# Nanobody mutations at the surface of a Dyadobacter HmuY-like protein

The binder covered a patch of β-strands and adjoining loops on the heme-binding HmuY-like protein from Dyadobacter, where hydrophobic side chains lay among charged ones. It was a nanobody, with three variable loops (CDR1 to CDR3) on a supporting framework.

Target: MISQSIILNLLGLSLLGAPLPSDNPQNVAAEEKLIRDLDARQGSFTYFDLDKGEIVADSSENHWDIAFSKTRIVLNGGIHGSGSVQGQVLPTSFEALRQVPTDGFKSDTDTSAAIPYGSGNGWYTYDMRFHAIVALPDRSIIVKTTEGRYVKIQIKSYYKGAPEDIPSEESSFYTFRYSSADAEGHF

Starting nanobody: QVQLVESGGGLVQAGGSLRLSCAASGSISSLLSLGWYRQAPGKQRELVAVIFSNGVKTYADSVEGRSTISSDNAKNTVYLQLSSLKPEDTAVYYCNARQLVRRGRLRLYTYWGQGTQVTVSS

Predicted complex (target, then binder):
């Protein structure tokens, strides 16, 4: 009699067999987005809204968060826009970044970039022998969007099709993934 | 292939210093970066310091101001000097290398050493 009650409790409440299944697929799937082959080849920026998950054709609408031009990434704040977007690059992989940092967020200025430019300084390194831009898997971009949400971002590839091997052409196409923190700052 | 061998770990008192060494061998003429990671029990592996082929260095915030990464090209060795050591620096320290290799196509390879234990006593 006691053993049947224990079995029914485990099936009915999951208090012991799990305080809840820890991997809720809807939470993971709903938070992570993948953007493929965002075209950053032009001399002007391609503007993107991280909350809506889409390119912003008119940056004056002021709901874009992040923008791309060749290897440069800028935010909608400071010298690049009237939004309040701040960000930083952390030397942490996308998977290992589980908490919003408590400090280090900054805006773009004339002398300082929130997403640093140059080989090894930000999201990439440049190999001069092969003229290749290599996205760094242990670097994550984190931004506070125009809507005040915290988003972590991994640049996965700078090349069209996000190939495992780096081709000699079709550069300046961003493939990246991102997800938002919850209200308590957890990813 | 690249082989990485760490040395210099051990037991050290809080406030002390330690120098870790990583000797690289094999096809090392094309290394993109060489650096150090660490993993404490129950924590995820984290970057400590890295030096890129262009000489740029990056340090994790937790060790900035207390660490120096350097290389000796004649010995194919990278060093991590840690000072003002704290009990929270206790971890296994891993050498890491990244290499871009062309064999028809360009491919990125990542190599890890087996690690060296650093223990900081209070």
């Amino acid at each position: 009699m006691i053993s049947q009650s224990i079995i029914l409790n485990l099936l009915g409440l999951s208090l012991l067999g799990a305080p809840l299944p820890s991997d809720n697929p809807q939470n993971v799937a709903a938070e992570e987005k993948l953007i493929r082959d965002l075209d950053a080849r032009q001399g002007s920026f391609t503007y993107f809204d991280l909350d809506k998950g889409e390119i912003v054709a008119d940056s004056s609408e002021n709901h874009w968060d992040i923008a791309f031009s060749k290897t440069r990434i800028v935010l909608n704040g400071g010298i690049h826009g009237s939004g309040s977007v701040q960000g930083q690059v952390l030397p942490t992989s996308f998977e290992a970044l589980r908490q919003v940092p408590t400090d280090g967020f900054k805006s773009d200025t004339d002398t300082s970039a929130a997403i640093p430019y140059g080989s090894g300084n930000g999201w990439y390194t440049y190999d001069m022998r092969f003229h290749a831009i290599v996205a760094l898997p242990d670097r994550s971009i984190i931004v506070k969007t125009t809507e005040g949400r915290y988003v972590k971002i991994q640049i996965k590839s700078y090349y069209k099709g996000a190939p495992e091997d780096i081709p000699s052409e079709e550069s300046s196409f961003y493939t990246f993934r991102y997800s938002s923190a919850d209200a308590e700052g957890h990813f | 292939q690249v082989q990485l061998v760490e040395s210099g770990g051990g037991l050290v008192q809080a406030g002390g210093s330690l120098r870790l060494s990583c000797a690289a061998s094999g096809s090392i003429s094309s290394l993109l970066s060489l650096g150090w990671y660490r993993q404490a029990p129950g924590k995820q592996r984290e970057l400590v310091a890295v030096i890129f082929s262009n000489g740029v260095k990056t340090y994790a915030d937790s060790v900035e101001g207390r660490s120096t990464i350097s290389s000796d090209n004649a010995k194919n060795t990278v060093y991590l000097q840690l000072s003002s050591l704290k009990p929270e620096d206790t971890a296994v320290y891993y050498c890491n290398a990244r290499q871009l290799v062309r064999r028809g196509r360009l491919r990125l390879y990542t190599y890890w050493g087996q690690g060296t234990q650093v223990t900081v006593s209070s």

Residues were numbered sequentially along each chain, without an antibody numbering scheme. All structures and effects were computed from predicted models of the interface, and none was measured. Each variant was built on the running best and compared with it, and every mutation was in the nanobody.

## 1. Q99E and G104R

Neither Q99 nor G104, both in CDR3, had a persistent contact with the target. Together the mutations were computed to be favorable, and the variant became the running best. The new side chains also lacked stable contacts, leaving the gain unexplained and attributable to neither alone.

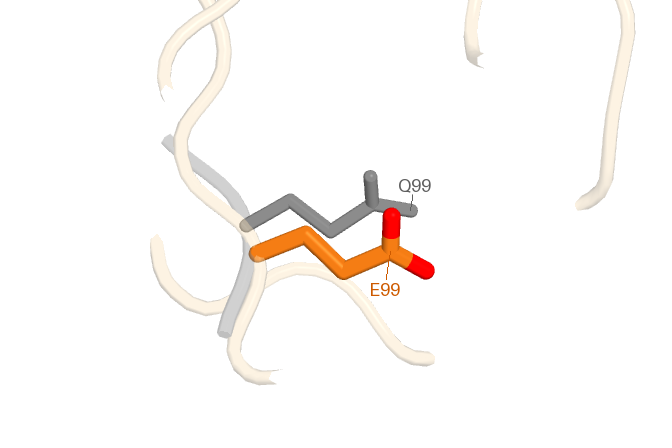
Q99E, with no target residue near enough to draw; close-ups show the old side chain in gray, the new in orange and target residues in blue. Each close-up shows one of several predicted models, with close polar atoms joined by dashes; only those that persist from model to model count as bonds in the text.

## 2. V56L

V56 in CDR2 rested against target G120. Lengthening it to leucine was computed to be strongly unfavorable. L56 still reached G120, but nanobody T58 lost its hydrogen bond to target R139. Glycine allows a close approach to the backbone, and the larger side chain may have disturbed that fit.

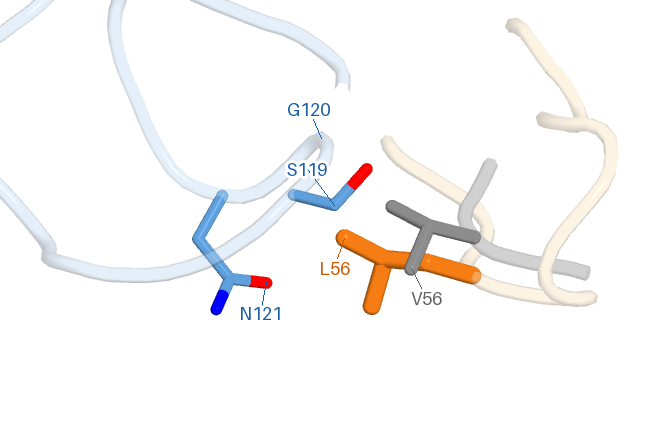
V56L beside target S119, G120 and N121.

## 3. V101G

V101 in CDR3 did not consistently touch the target. Glycine here was computed to be favorable and was carried forward. G101 made no lasting contact either, and nanobody R102 left target F130. The contacts did not explain the gain, although glycine may have eased a turn in the loop.

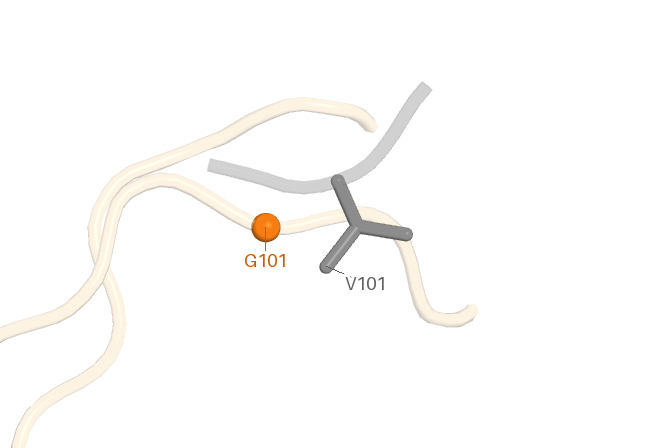
V101G, with no target residue within drawing range.

## 4. L100P

L100 in CDR3 lay against target D127, F130, V134 and I166, and its backbone formed a hydrogen bond to target R129. The computed effect of proline was highly unfavorable. P100 touched only R129, the pose shifted, and CDR3 contacts were redistributed. Proline probably could not fill the largely hydrophobic site, and its ring also restricts the backbone.

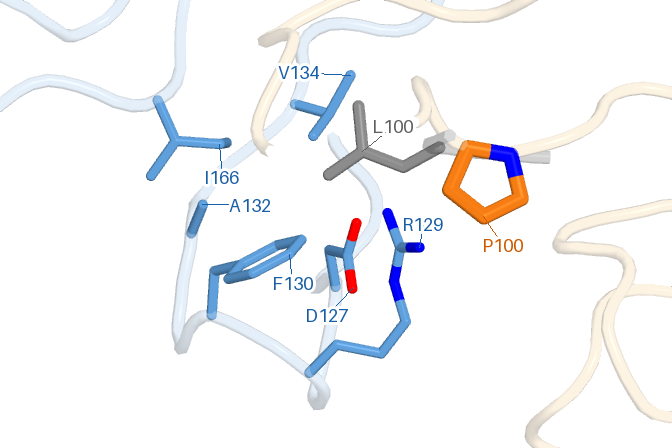
L100P among target D127, R129, F130, V134 and I166.

## 5. L108Y

L108 in CDR3 contacted target V134 and P137. Tyrosine was computed to be very unfavorable, and the complex could no longer be modelled reliably. Its rigid ring and polar hydroxyl may have been a poor match for this aliphatic surface.

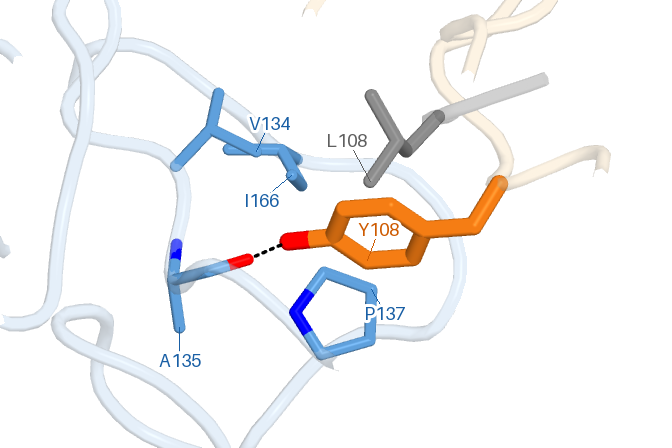
L108Y near target V134, A135, P137 and I166.

## 6. L34V and F52Y

L34 in CDR1 had no regular target contact, whereas F52 in CDR2 lay across target G120, T125, L136 and R139. The pair was computed to be strongly unfavorable and left the binding mode uncertain. The added hydroxyl may have crowded the interface, or valine may have supported the loops less well; the effects could not be separated.

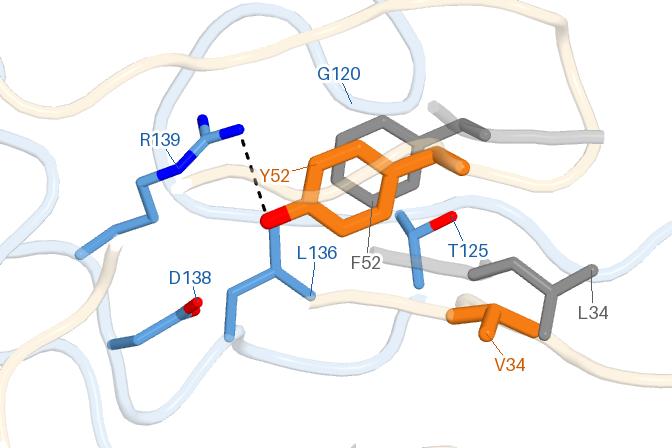
F52Y and L34V with target G120, T125, L136, D138 and R139.

## 7. L32R

L32 in CDR1 sat on the target strand bearing T125 and D127. Arginine was computed to be markedly unfavorable, with no dependable placement of the nanobody. Although it could in principle have paired with D127, the long, charged side chain probably did not fit where leucine had.

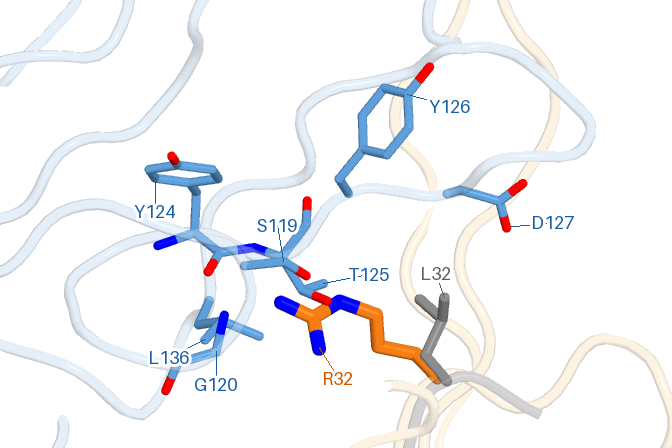
L32R, overlaid on the earlier design's pose, near target T125, D127 and L136.

## 8. V56M

Methionine replaced the valine that touched target G120. This was computed to be unfavorable by a wide margin. M56 met target N121 instead, and in CDR3, L106 replaced L100 against target I166. As with leucine, extra length seemed poorly accommodated so near the target loop.

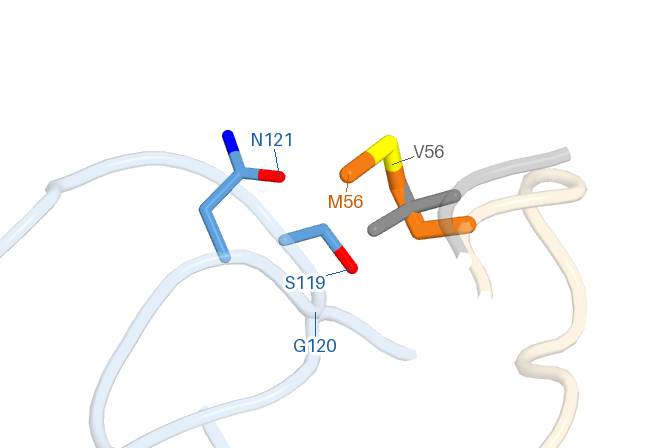
V56M alongside target S119, G120 and N121.

## 9. V56S

The same valine over target G120 was changed to the smaller, polar serine. A large unfavorable effect was computed. S56 only grazed target S119 and G120. With longer and shorter replacements both faring poorly, the site appeared to need valine's compact, branched, nonpolar shape.

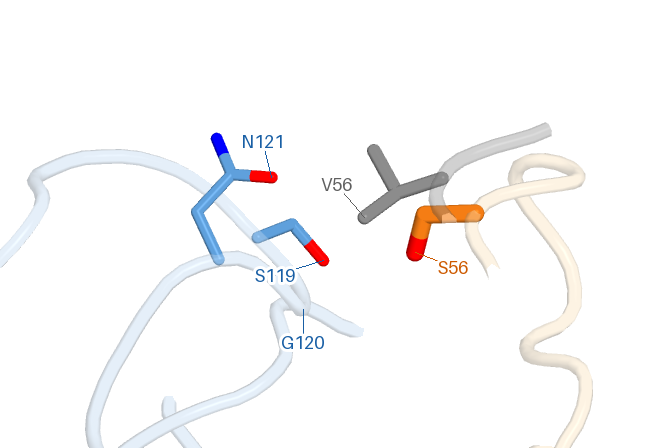
V56S next to target S119, G120 and N121.

## 10. F52D

F52, which spanned target G120, T125, L136 and R139, was mutated on its own to aspartate. The variant was computed to be highly unfavorable, and its orientation on the target was unresolved. Any attraction to R139 apparently could not offset losing the ring and placing a charge beside L136.

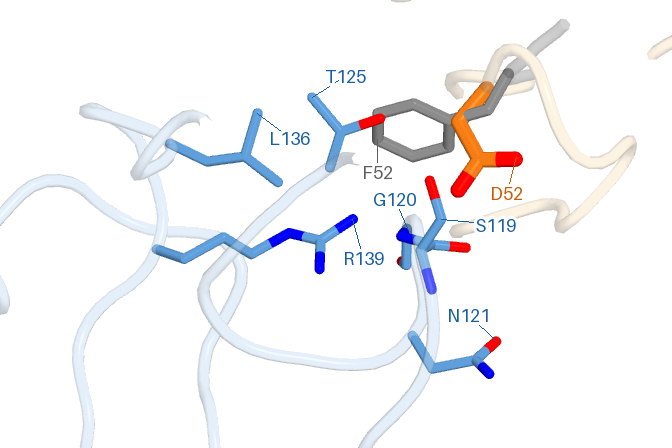
F52D, superimposed on the earlier design's pose, with target G120, T125, L136 and R139.

## 11. N54T

N54 in CDR2 formed a hydrogen bond to the backbone of target S119. Threonine was computed to be strongly unfavorable and yielded no trustworthy model of the complex. Being shorter and β-branched, it may have been unable to reproduce the geometry of the asparagine amide.

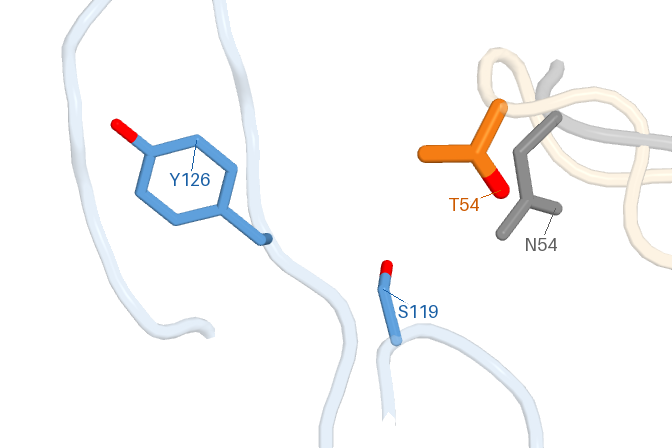
N54T near target S119 and Y126.

## 12. L100S

Serine replaced L100, which contacted target D127, F130, V134 and I166 and had a backbone hydrogen bond to R129. The change was computed to be unfavorable, though less severely than proline. S100 formed hydrogen bonds to D127 and R129, but the hydrophobic contacts disappeared, and nanobody L106 also left F130. The polar bonds apparently did not make up for the lost nonpolar burial.

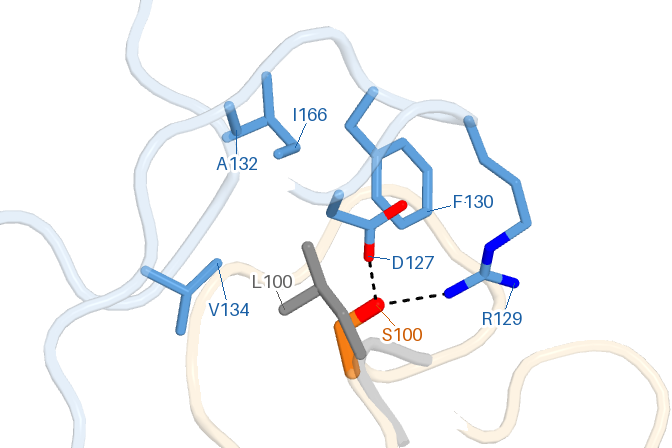
L100S amid target D127, R129, F130, V134 and I166.

## 13. F52E and L106Y

F52 covered target G120, T125, L136 and R139, while L106 in CDR3 touched target F130 and made backbone hydrogen bonds to D165 and I166. Changing both was computed to be very unfavorable, and no reliable binding arrangement emerged. The earlier aspartate result suggested that an acid at position 52 could account for this, but the share due to L106Y was unknown.

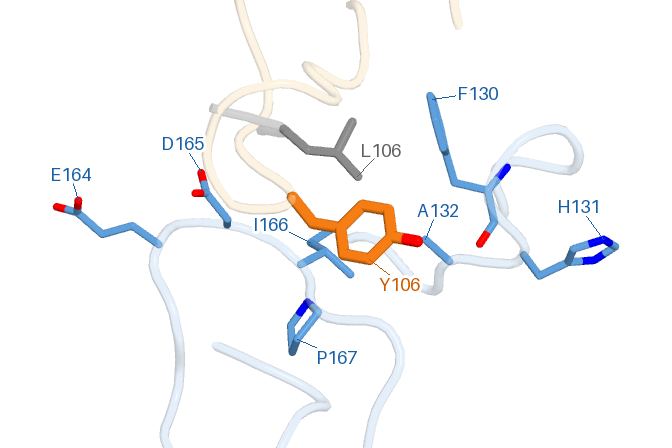
L106Y, placed on the earlier design's pose, with target F130, E164, D165 and I166.

## 14. R98Y and R107S

In CDR3, R98 leaned on target P137, and R107 formed salt bridges with target E164 and D165. The computed outcome was strongly unfavorable. Y98 retained the P137 contact, S107 merely brushed E164, and the pose shifted. Removing positive charges from an acidic neighborhood was a plausible cause, though this variant did not distinguish the mutations.

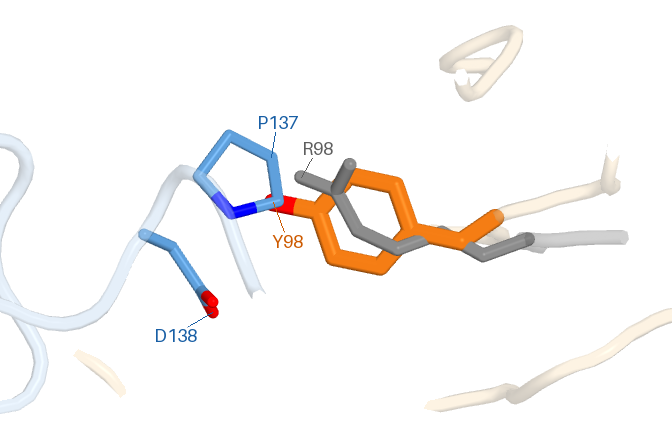
R98Y beside target P137 and D138.

## 15. N54E

N54, the hydrogen-bond partner of the target S119 backbone, was changed to glutamate. This was computed to be markedly unfavorable. E54 nevertheless touched S119 and formed hydrogen bonds to it and to target T125, so the contacts alone did not explain the loss. Partly burying a carboxylate may have been costly, and, like threonine, glutamate lacked the amide.

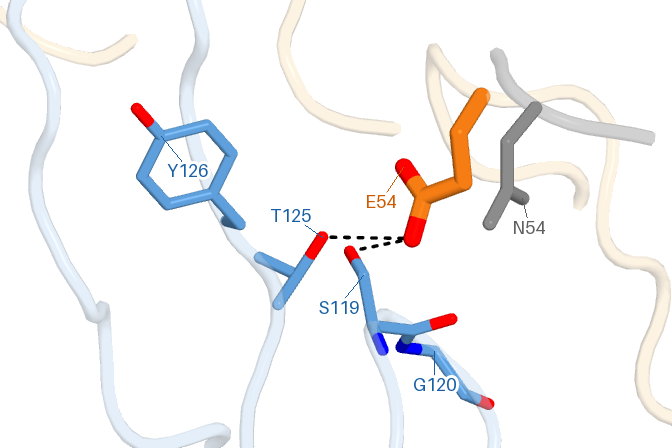
N54E with target S119, G120, T125 and Y126.

## 16. T110D

T110 in CDR3 had no sustained contact with the target. Aspartate was computed to be favorable, making this variant the running best. D110 did not engage the target either, but the loop rearranged. Nanobody R104 and L106 gained backbone-to-backbone hydrogen bonds with target I166 and E164, respectively, and L106 reached target Y159. The R98 contact with target P137 and the L100 bond to target R129 were among those lost. The benefit was probably indirect, although similar R104 pairing had also appeared in unfavorable variants.

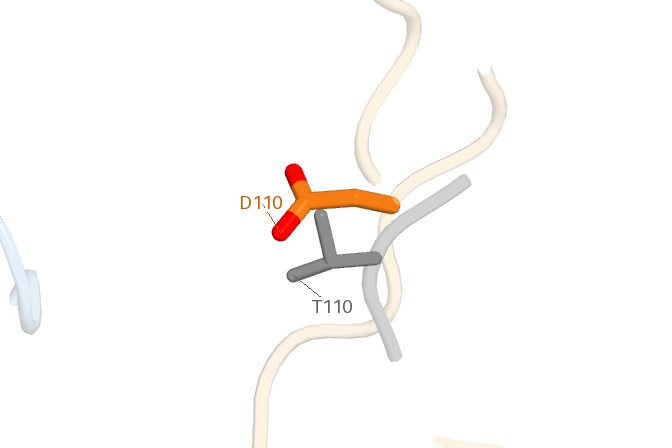
T110D, with no target residue close enough to show.

## 17. L100M

Methionine replaced L100 against target D127, F130, V134 and I166. The mutation was computed to be roughly neutral, and leucine was retained. M100 kept all these contacts and added target A132. Unlike proline or serine, a flexible hydrophobic side chain of similar size seemed able to fill the site.

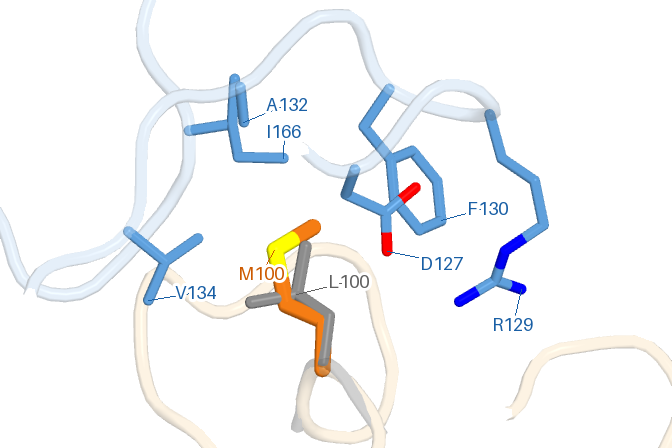
M100 and the original L100 among target D127, F130, A132, V134 and I166.

## 18. R98Y

In the running best, R98 now formed a salt bridge with target D138. Tyrosine alone was computed to be highly unfavorable. Y98 lay against target P137 without replacing the charge pair, and nanobody L108 moved off target L136 toward P137. Loss of the positive charge near D138 was the likely cause, and may also have contributed in variant 14.

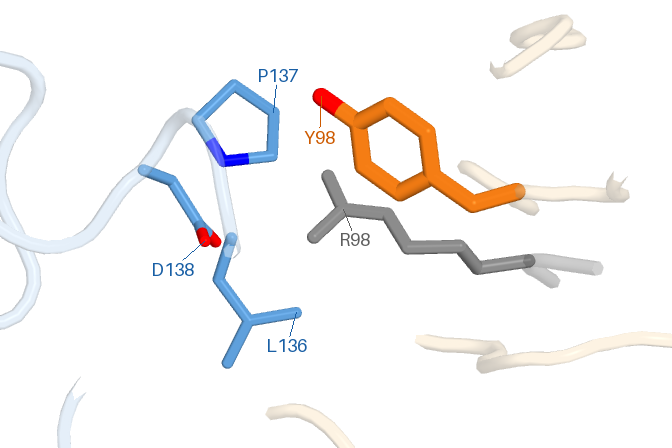
R98Y near target L136, P137 and D138.

## The resulting design and the target's preferences

The best design overall was variant 16, carrying Q99E, V101G, G104R and T110D. It was computed to be far more favorable than the start, and its interface was predicted with confidence.

Final nanobody: QVQLVESGGGLVQAGGSLRLSCAASGSISSLLSLGWYRQAPGKQRELVAVIFSNGVKTYADSVEGRSTISSDNAKNTVYLQLSSLKPEDTAVYYCNARELGRRRRLRLYDYWGQGTQVTVSS

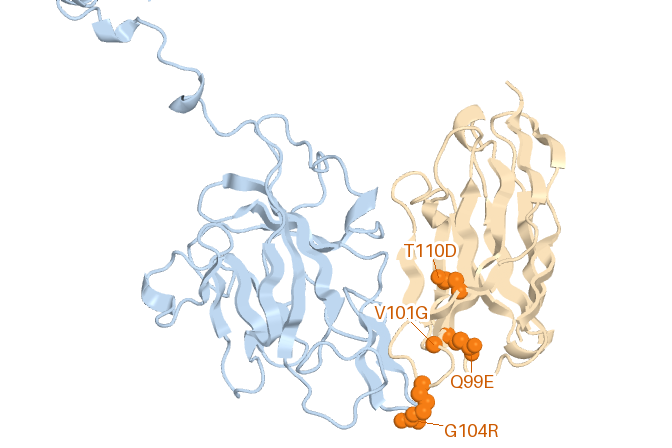
The whole final complex, with the target pale blue, the nanobody pale orange and side chains differing from the start as orange spheres.

The predictions favored keeping the existing interface side chains. All gains came from CDR3 positions that had no stable target contact when mutated.

On and around the target strands, the models favored nonpolar side chains of closely matched size: L32 over target D127, F52 against target G120, L136 and R139, leucine or methionine at position 100 against target F130, V134 and I166, and L108 over target V134 and L136. The target loop from S119 to N121 was best served by the amide of N54 and the compact V56.

Acidic target residues were paired with arginines, R98 with D138 and R105 with E164 and D165, while the backbones of R104 and L106 bonded to target I166 and E164. Framework Y37 and CDR2 T58 added hydrogen bonds to target D138 and R139, and framework D61 remained near the like-charged target D103; none of these nanobody positions was varied.

The predictions argued against charge at positions 32 and 52, threonine or glutamate at 54, longer or small polar side chains at 56, proline or serine at 100, and tyrosine at 98 or 108. New hydrogen bonds did not compensate where the original side chain's fit was lost.